Q: How does this starting minibinder sit on its target, an archaeal DUF1802 family protein?

Target: MKNEALLPIWIEAANAVKKIAVNAVIIRDEPGDLRLKNQRGRPFCQVRIQRSHVGVYFLPIYYHPHLLLPEIKPALHGKTTLRFNQKNKSLVEFIAPQVNKILTVMDLY

Starting design: SERRRLRDRLIDRFVQMLMDAPPGVGAGDEEFDDDDYEEMIFDLDEDELRALSKASDAAALIRLLREIVRAKRRQ

Predicted starting complex, target first:
């Protein structure tokens, strides 16, 4: 695990994802490394500690970018990744509603 | 476009490779995080995307992607 100081942010983010995506298939769930697939075996979500942030990756957003909530958009890096650190950790509260939106397309790809 | 099609396939493959990677293994290193891959891939031309499409595994893909990006940055 690269940066253990990020672990509290990672825990909150990973728990928010798991709380909503109850039907997702957990491939790995270790401190700093959560990986989920959909029921069709396609990548769904990853929550991973990086050098200076927690990354939350949603492959469904690549194909359905309109599902990205305006409230969480300040955390966006690239097309599919949300980045969280000490400066923006308050945005983690929007992860659960973001996952709830993505469930509408969970098995479409 | 062919460039877009190659890019979509590469993104999908890269995410799948990260999903399947062993613990502690990812795309990142001291210079890159795992989630920098989209920016790297969006900057590639069609010939570079074709070269990456031939990489046989995750390690080869990541190594080649980093080499291409580093070469572009030295210009």

A: The structures and binding outcomes here are all computed estimates, with no measurements behind them. On the binder's first helix, I11 rests against target Y62, V15 against target P43 and L59, and M19 among target R35, L36, K37, P43 and Q46. A loop then passes target R48 and R51. The binder's acidic stretch, D33 to D36, leads into the second helix and forms salt bridges with target R48, R51 and R83. Farther along, binder E38 meets target T80, and binder F42 meets target Y62 and K79. This design is the baseline until a better one takes over.

Q: Would F32->D + D35->S be expected to lose grip on the target?

A: Yes, its predicted grip loosens. Binder position 32 only grazes target R51 either way. Binder D35 has a salt bridge to target R83, a hydrogen bond to H53 and packing against Y57 and T81, whereas serine offers only a hydrogen bond to R83. That may contribute, but the two replacements are not separated.

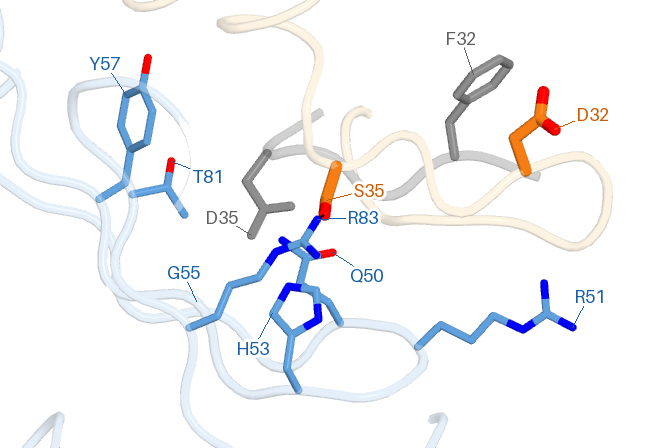
F32->D + D35->S, with old side chains gray, new ones orange, and target residues including H53, Y57 and R83 blue. In every panel, a dashed line is a polar contact in that particular model; the text goes by what most predictions agree on, which may be fewer bonds.

Q: I'm considering ordering D34->G + D35->P. Is it predicted to bind better or worse than the baseline?

A: Neither, it's predicted to be about the same. At the start of the second helix, glycine gives up the salt bridge to target R48, and proline trades the one to target R83 for packing on Q50. The contacts don't explain why this costs so little.

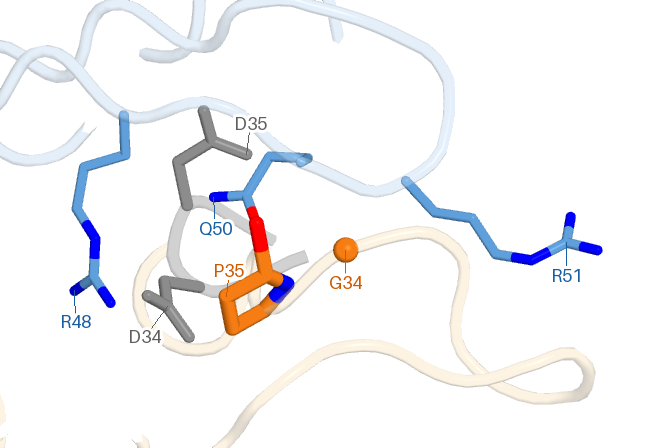
D34->G + D35->P near target R48, Q50 and R51, with the old binder laid onto the new pose.

Q: Is the binder improved by D35->P alone?

A: It appears not; predicted binding hardly changes. Proline makes no stable target contact, but neighboring binder D34 picks up hydrogen bonds to target H53 and R83, which may compensate.

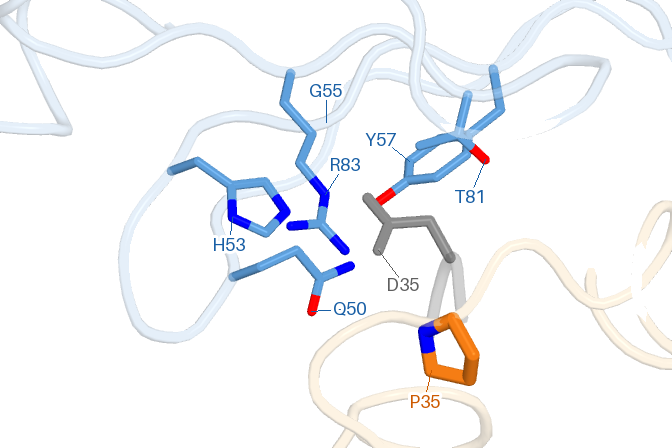
D35->P near target H53, Y57 and R83.

Q: Would D34->Q loosen the modelled grip?

A: No, the modelled grip stays about level. Glutamine exchanges the salt bridge to target R48 and hydrogen bonds to Q50 for packing against target Y57, apparently an even trade.

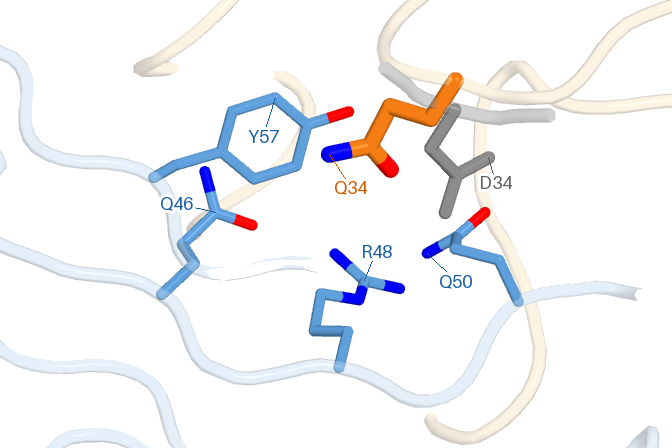
D34->Q near target R48, Q50 and Y57.

Q: Does D33->N come out better or worse?

A: Neither; computed binding is about the same. This loop aspartate lies against target Q50, R51 and H53 and pairs with R51's charge. Neutral asparagine only brushes target R51 and R83, so that salt bridge seems dispensable here.

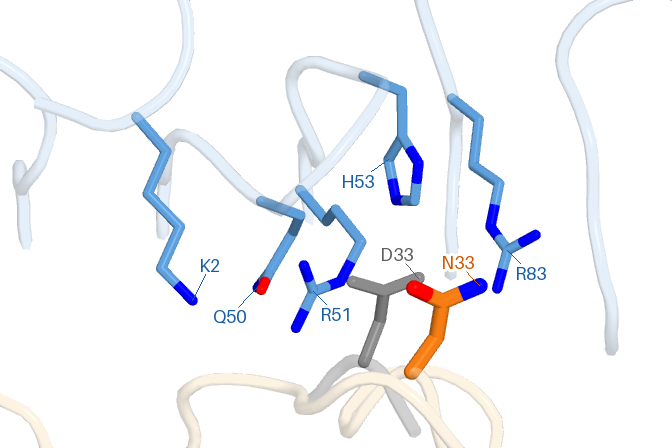
D33->N near target Q50, R51 and H53.

Q: Does I11->F + D20->G + E39->D improve the binder?

A: It appears so; predicted binding improves, and this becomes the baseline. In the first helix, I11 reaches only target Y62, while the larger phenylalanine also covers L59 and T80. In the second, D39 hydrogen-bonds to target H77, which glutamate scarcely reaches. Binder position 20 stays peripheral. Fuller nonpolar packing and the new hydrogen bond are both plausible causes.

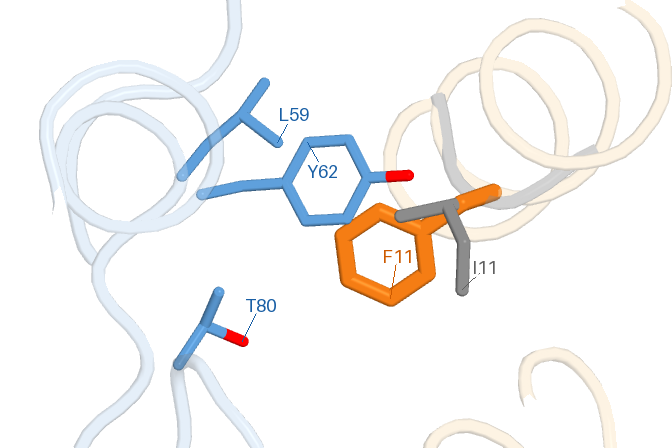
I11->F near target L59, Y62 and T80.

Q: If D35->P were made on this baseline, would it be expected to lose grip?

A: Yes, its predicted grip loosens sharply. Binder D35 here hydrogen-bonds to target H53 and Y57 and pairs with R83. The proline design has no reliable placement, so its contacts can't be read. A replacement tolerated in one design can be costly in another.

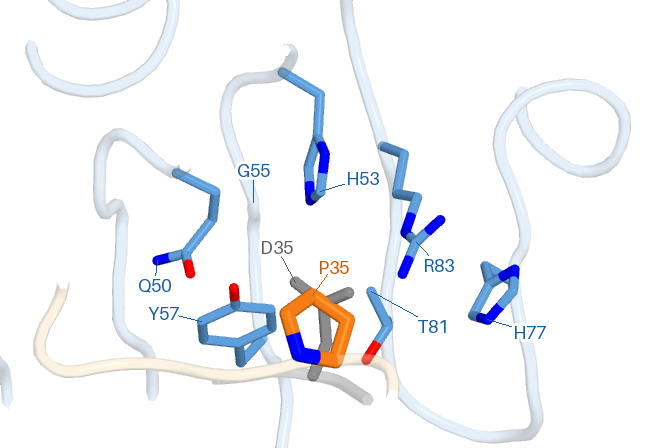
D35->P laid onto the earlier design's pose, near target H53, Y57 and R83.

Q: Would F11->M + M19->L be a better or worse one to order?

A: Much worse; computed binding drops steeply. Methionine at binder position 11 keeps target Y62 but loses L59 and T80. Leucine at 19 gains target I27 but loses L36, K37 and Q46. Both changes thin the first helix's packing, suggesting that shape matters as well as hydrophobicity.

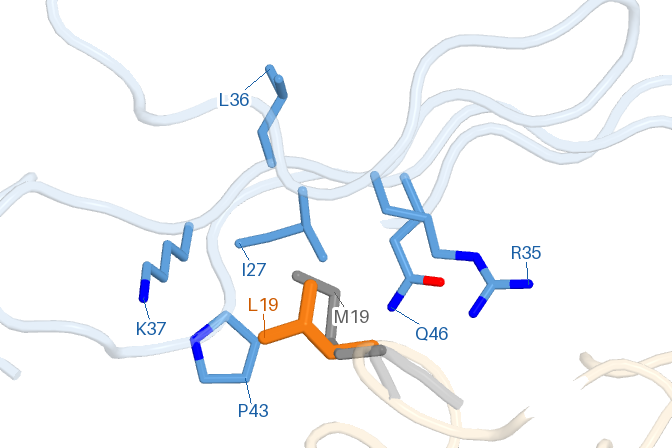
M19->L near target I27, L36, K37 and Q46.

Q: Is the binder improved by D29->N + E38->N?

A: It appears not; predicted binding worsens greatly. Binder loop position 29 is marginal either way. Binder E38 hydrogen-bonds to target K79, T80 and T81, partly through their backbone, while the shorter, neutral asparagine keeps only T81. Lost reach may matter, as may removing negative charges near a basic surface.

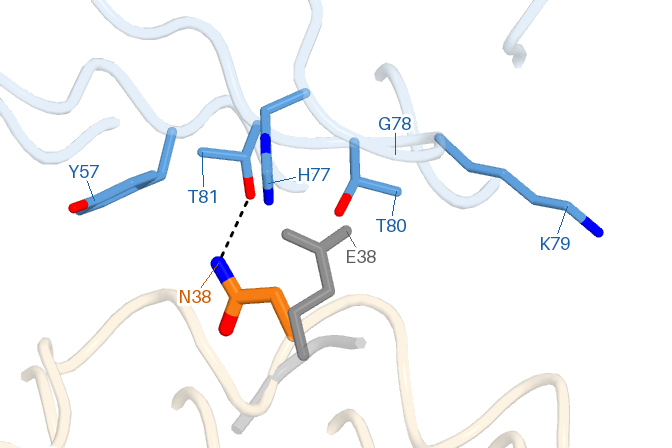
E38->N near target K79, T80 and T81.

Q: Would A21->T + P23->E + D36->Q weaken the computed grip?

A: Yes, the computed grip is far looser. Threonine preserves the loop's backbone hydrogen bond to target R35. However, glutamate loses proline's packing on target R28, and glutamine loses the salt bridges to target R51 and R83. Either loss, or a floppier loop, could outweigh the new bonds that form nearby.

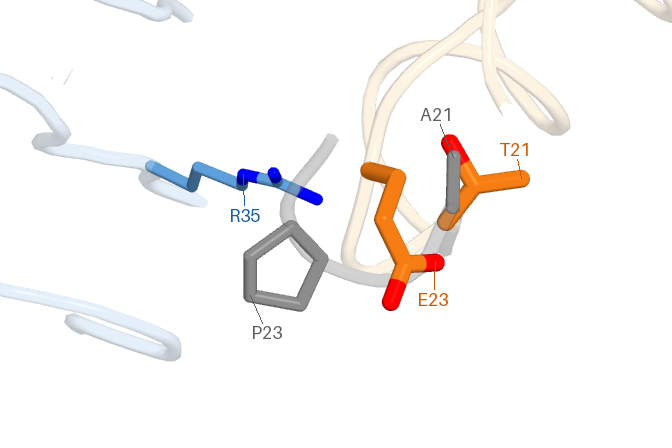
A21->T + P23->E near target R35, with the old binder laid onto the new pose.

Q: Is G28->E + D39->E better or worse than the baseline?

A: Worse; predicted binding drops. The new loop glutamate finds no lasting partner. At binder position 39, glutamate still touches target H77 but loses the hydrogen bond. The shorter acid may fit better, although losing glycine's flexibility could also hurt.

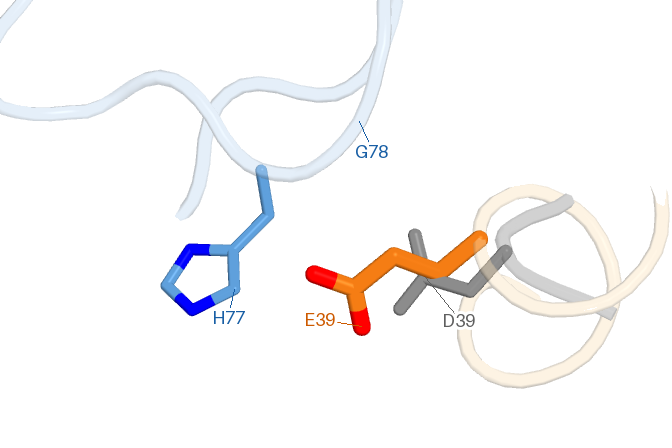
D39->E near target H77 and G78.

Q: Does D35->M + D36->Y + E38->L make an improvement?

A: It appears not; modelled binding worsens. Methionine lies against target Q46 and Y57, tyrosine against target H77, T81 and R83, and leucine holds nothing consistently. This packing apparently fails to repay the second helix's lost salt bridges and hydrogen bonds.

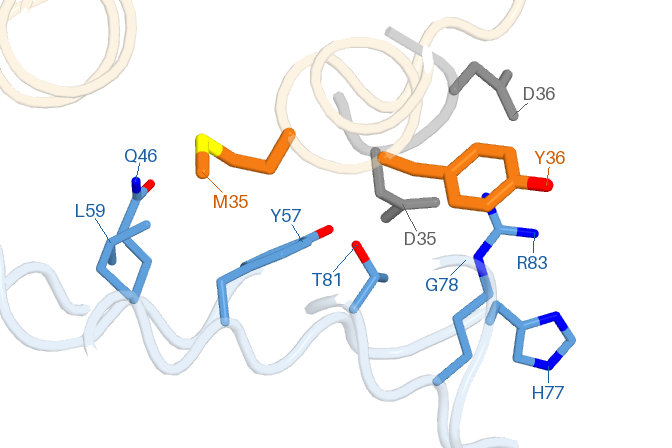
D35->M + D36->Y near target Y57, H77 and R83.

Q: Would E31->D + E38->A + F42->I be expected to lose grip?

A: Yes, a large loss is predicted. Binder position 31 keeps its backbone bond to target R51, and isoleucine keeps target Y62 and K79 while adding T80. Alanine's side chain cannot make glutamate's hydrogen bonds around target T80, which makes it the likeliest cause, though it isn't isolated.

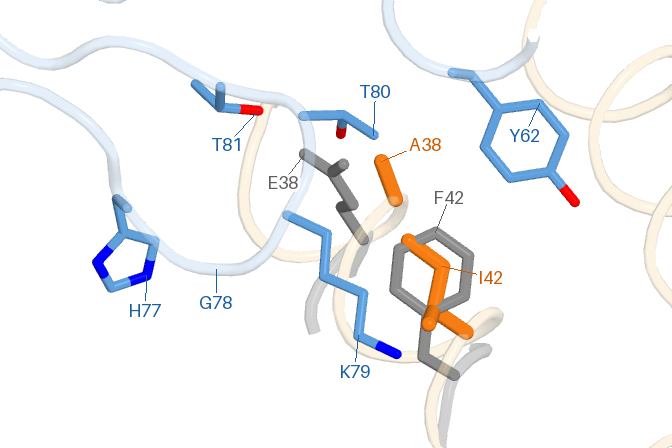
E38->A + F42->I near target Y62, K79 and T80.

Q: If I order F11->H + D33->L, should I expect better or worse binding?

A: Far worse, by prediction. No dependable pose emerges, so the new contacts are unknown. Histidine is more polar than the phenylalanine lying against target L59 and Y62, and leucine cannot pair with target R51. The earlier tolerance of D33->N points tentatively to binder position 11, though leucine could bring its own problems.

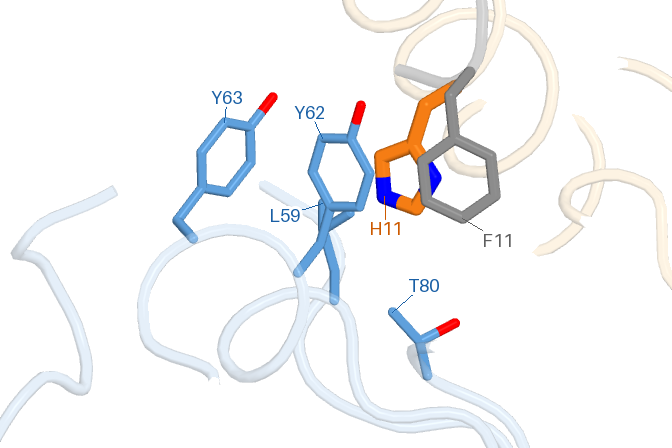
F11->H laid onto the earlier design's pose, near target L59, Y62 and T80.

Q: Is the current baseline improved by D34->Q?

A: It appears so; computed binding improves, and this design becomes the baseline. Glutamine again gives up the salt bridge to target R48 and rests on Y57, but now also hydrogen-bonds to target Q46 and keeps a backbone bond to Q50. Binder P23 and V25 gain backbone bonds to target R48. These additions may explain why a previously neutral replacement helps, even as binder E38 loses its bonds to the target backbone.

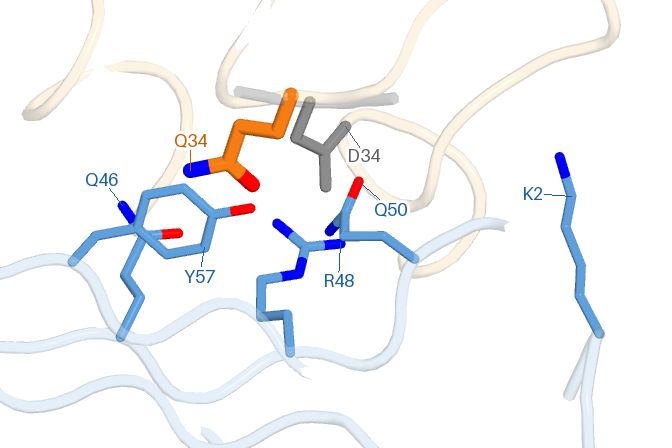
D34->Q near target Q46, R48, Q50 and Y57.

Q: Would F42->L + L52->A loosen the predicted grip?

A: No, the predicted grip tightens, and both replacements join the baseline. Leucine touches target Y62 and K79 just as phenylalanine does, while binder position 52, in the third helix, has no stable target contact either way. Binder Q34 gains a hydrogen bond to target R48. The helices may settle differently, but the contacts offer no clear cause.

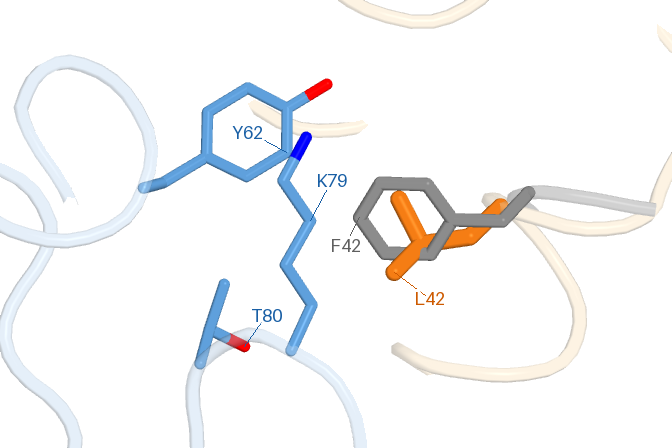
F42->L near target Y62, K79 and T80.

Q: Does D29->Q + D36->V fare better or worse?

A: Much worse; predicted binding falls sharply. Binder position 29 has little contact to lose, but valine removes the salt bridges from binder D36 to target R51 and R83. Binder D33 also loses its bridge to target R51. Poorer charge pairing is a likely explanation.

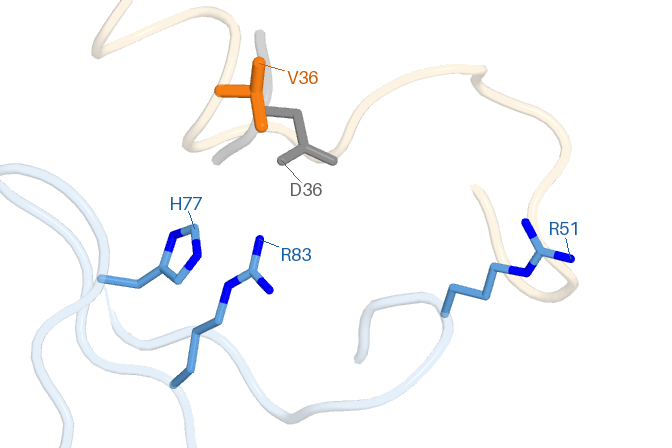
D36->V near target R51, H77 and R83.

Q: Is the binder improved by D33->W + L42->E?

A: It appears not; modelled binding is far worse, and the pose changes. Binder position 33 leaves target R51 for P43, and position 42 leaves target Y62 and K79 for H77 and G78. A bulky ring in the acidic loop, a charge at a packing site, or both may disfavor the original arrangement.

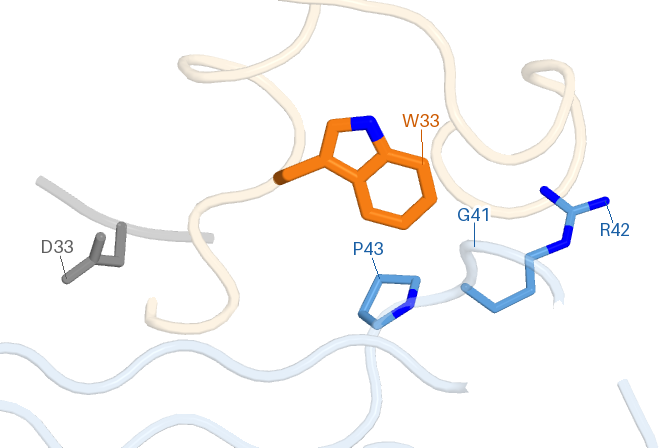
D33->W near target G41, R42 and P43, with the old binder laid onto the new pose.

Q: Would M19->F be expected to lose grip?

A: Yes, its predicted grip loosens. Phenylalanine touches the same target residues as methionine, including I27, L36 and P43, so the contacts don't explain the drop. A flexible chain may fit there more comfortably than a rigid ring.

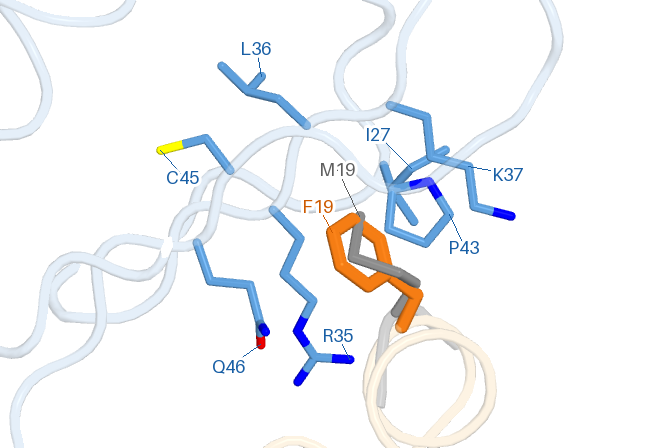
M19->F near target I27, R35, L36 and P43.

Q: Which design is best overall?

A: The one carrying I11->F + D20->G + D34->Q + E39->D + F42->L + L52->A. It is predicted to bind far better than the start, with a confidently modelled interface.

Final design: SERRRLRDRLFDRFVQMLMGAPPGVGAGDEEFDQDDYEDMILDLDEDELRAASKASDAAALIRLLREIVRAKRRQ

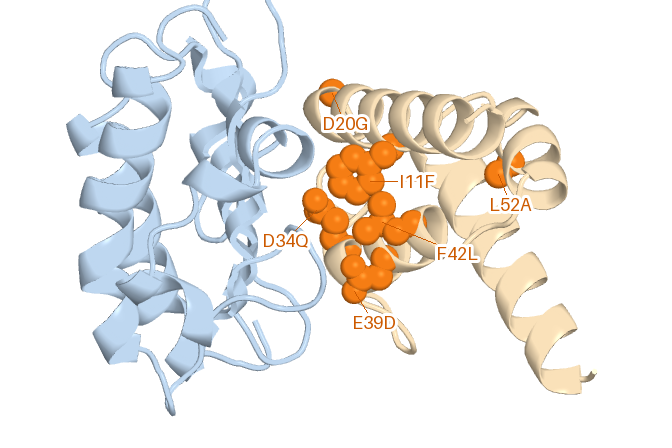
The final complex, with the target pale blue, the binder pale orange and side chains that differ from the start as orange spheres.

Q: What does this target want from a binder?

A: The predictions favor well-fitted nonpolar packing beside an acidic patch. For packing, they favor phenylalanine at binder position 11 against target L59, Y62 and T80, methionine at 19 near target L36 and P43, and leucine at 42 against target Y62 and K79.

On the polar side, they favor binder D35 and D36 facing target R83 and its neighbors H53 and R51, glutamate at 38, and aspartate at 39. Glutamine suits binder position 34 when it can reach target Q46 as well as Y57. The binder's loop adds backbone hydrogen bonds to target R35, R48, Q50 and R51.

They disfavor designs with methionine or histidine at binder position 11, leucine or phenylalanine at 19, large hydrophobic residues at 33, glutamate at 42, or the acids stripped from 36 and 38. Most of these preferences rest on combined replacements, so individual credit is uncertain. They also depend on context: D34->Q and D35->P are both neutral at the start, yet in a later baseline the first improves predicted binding and the second greatly weakens it.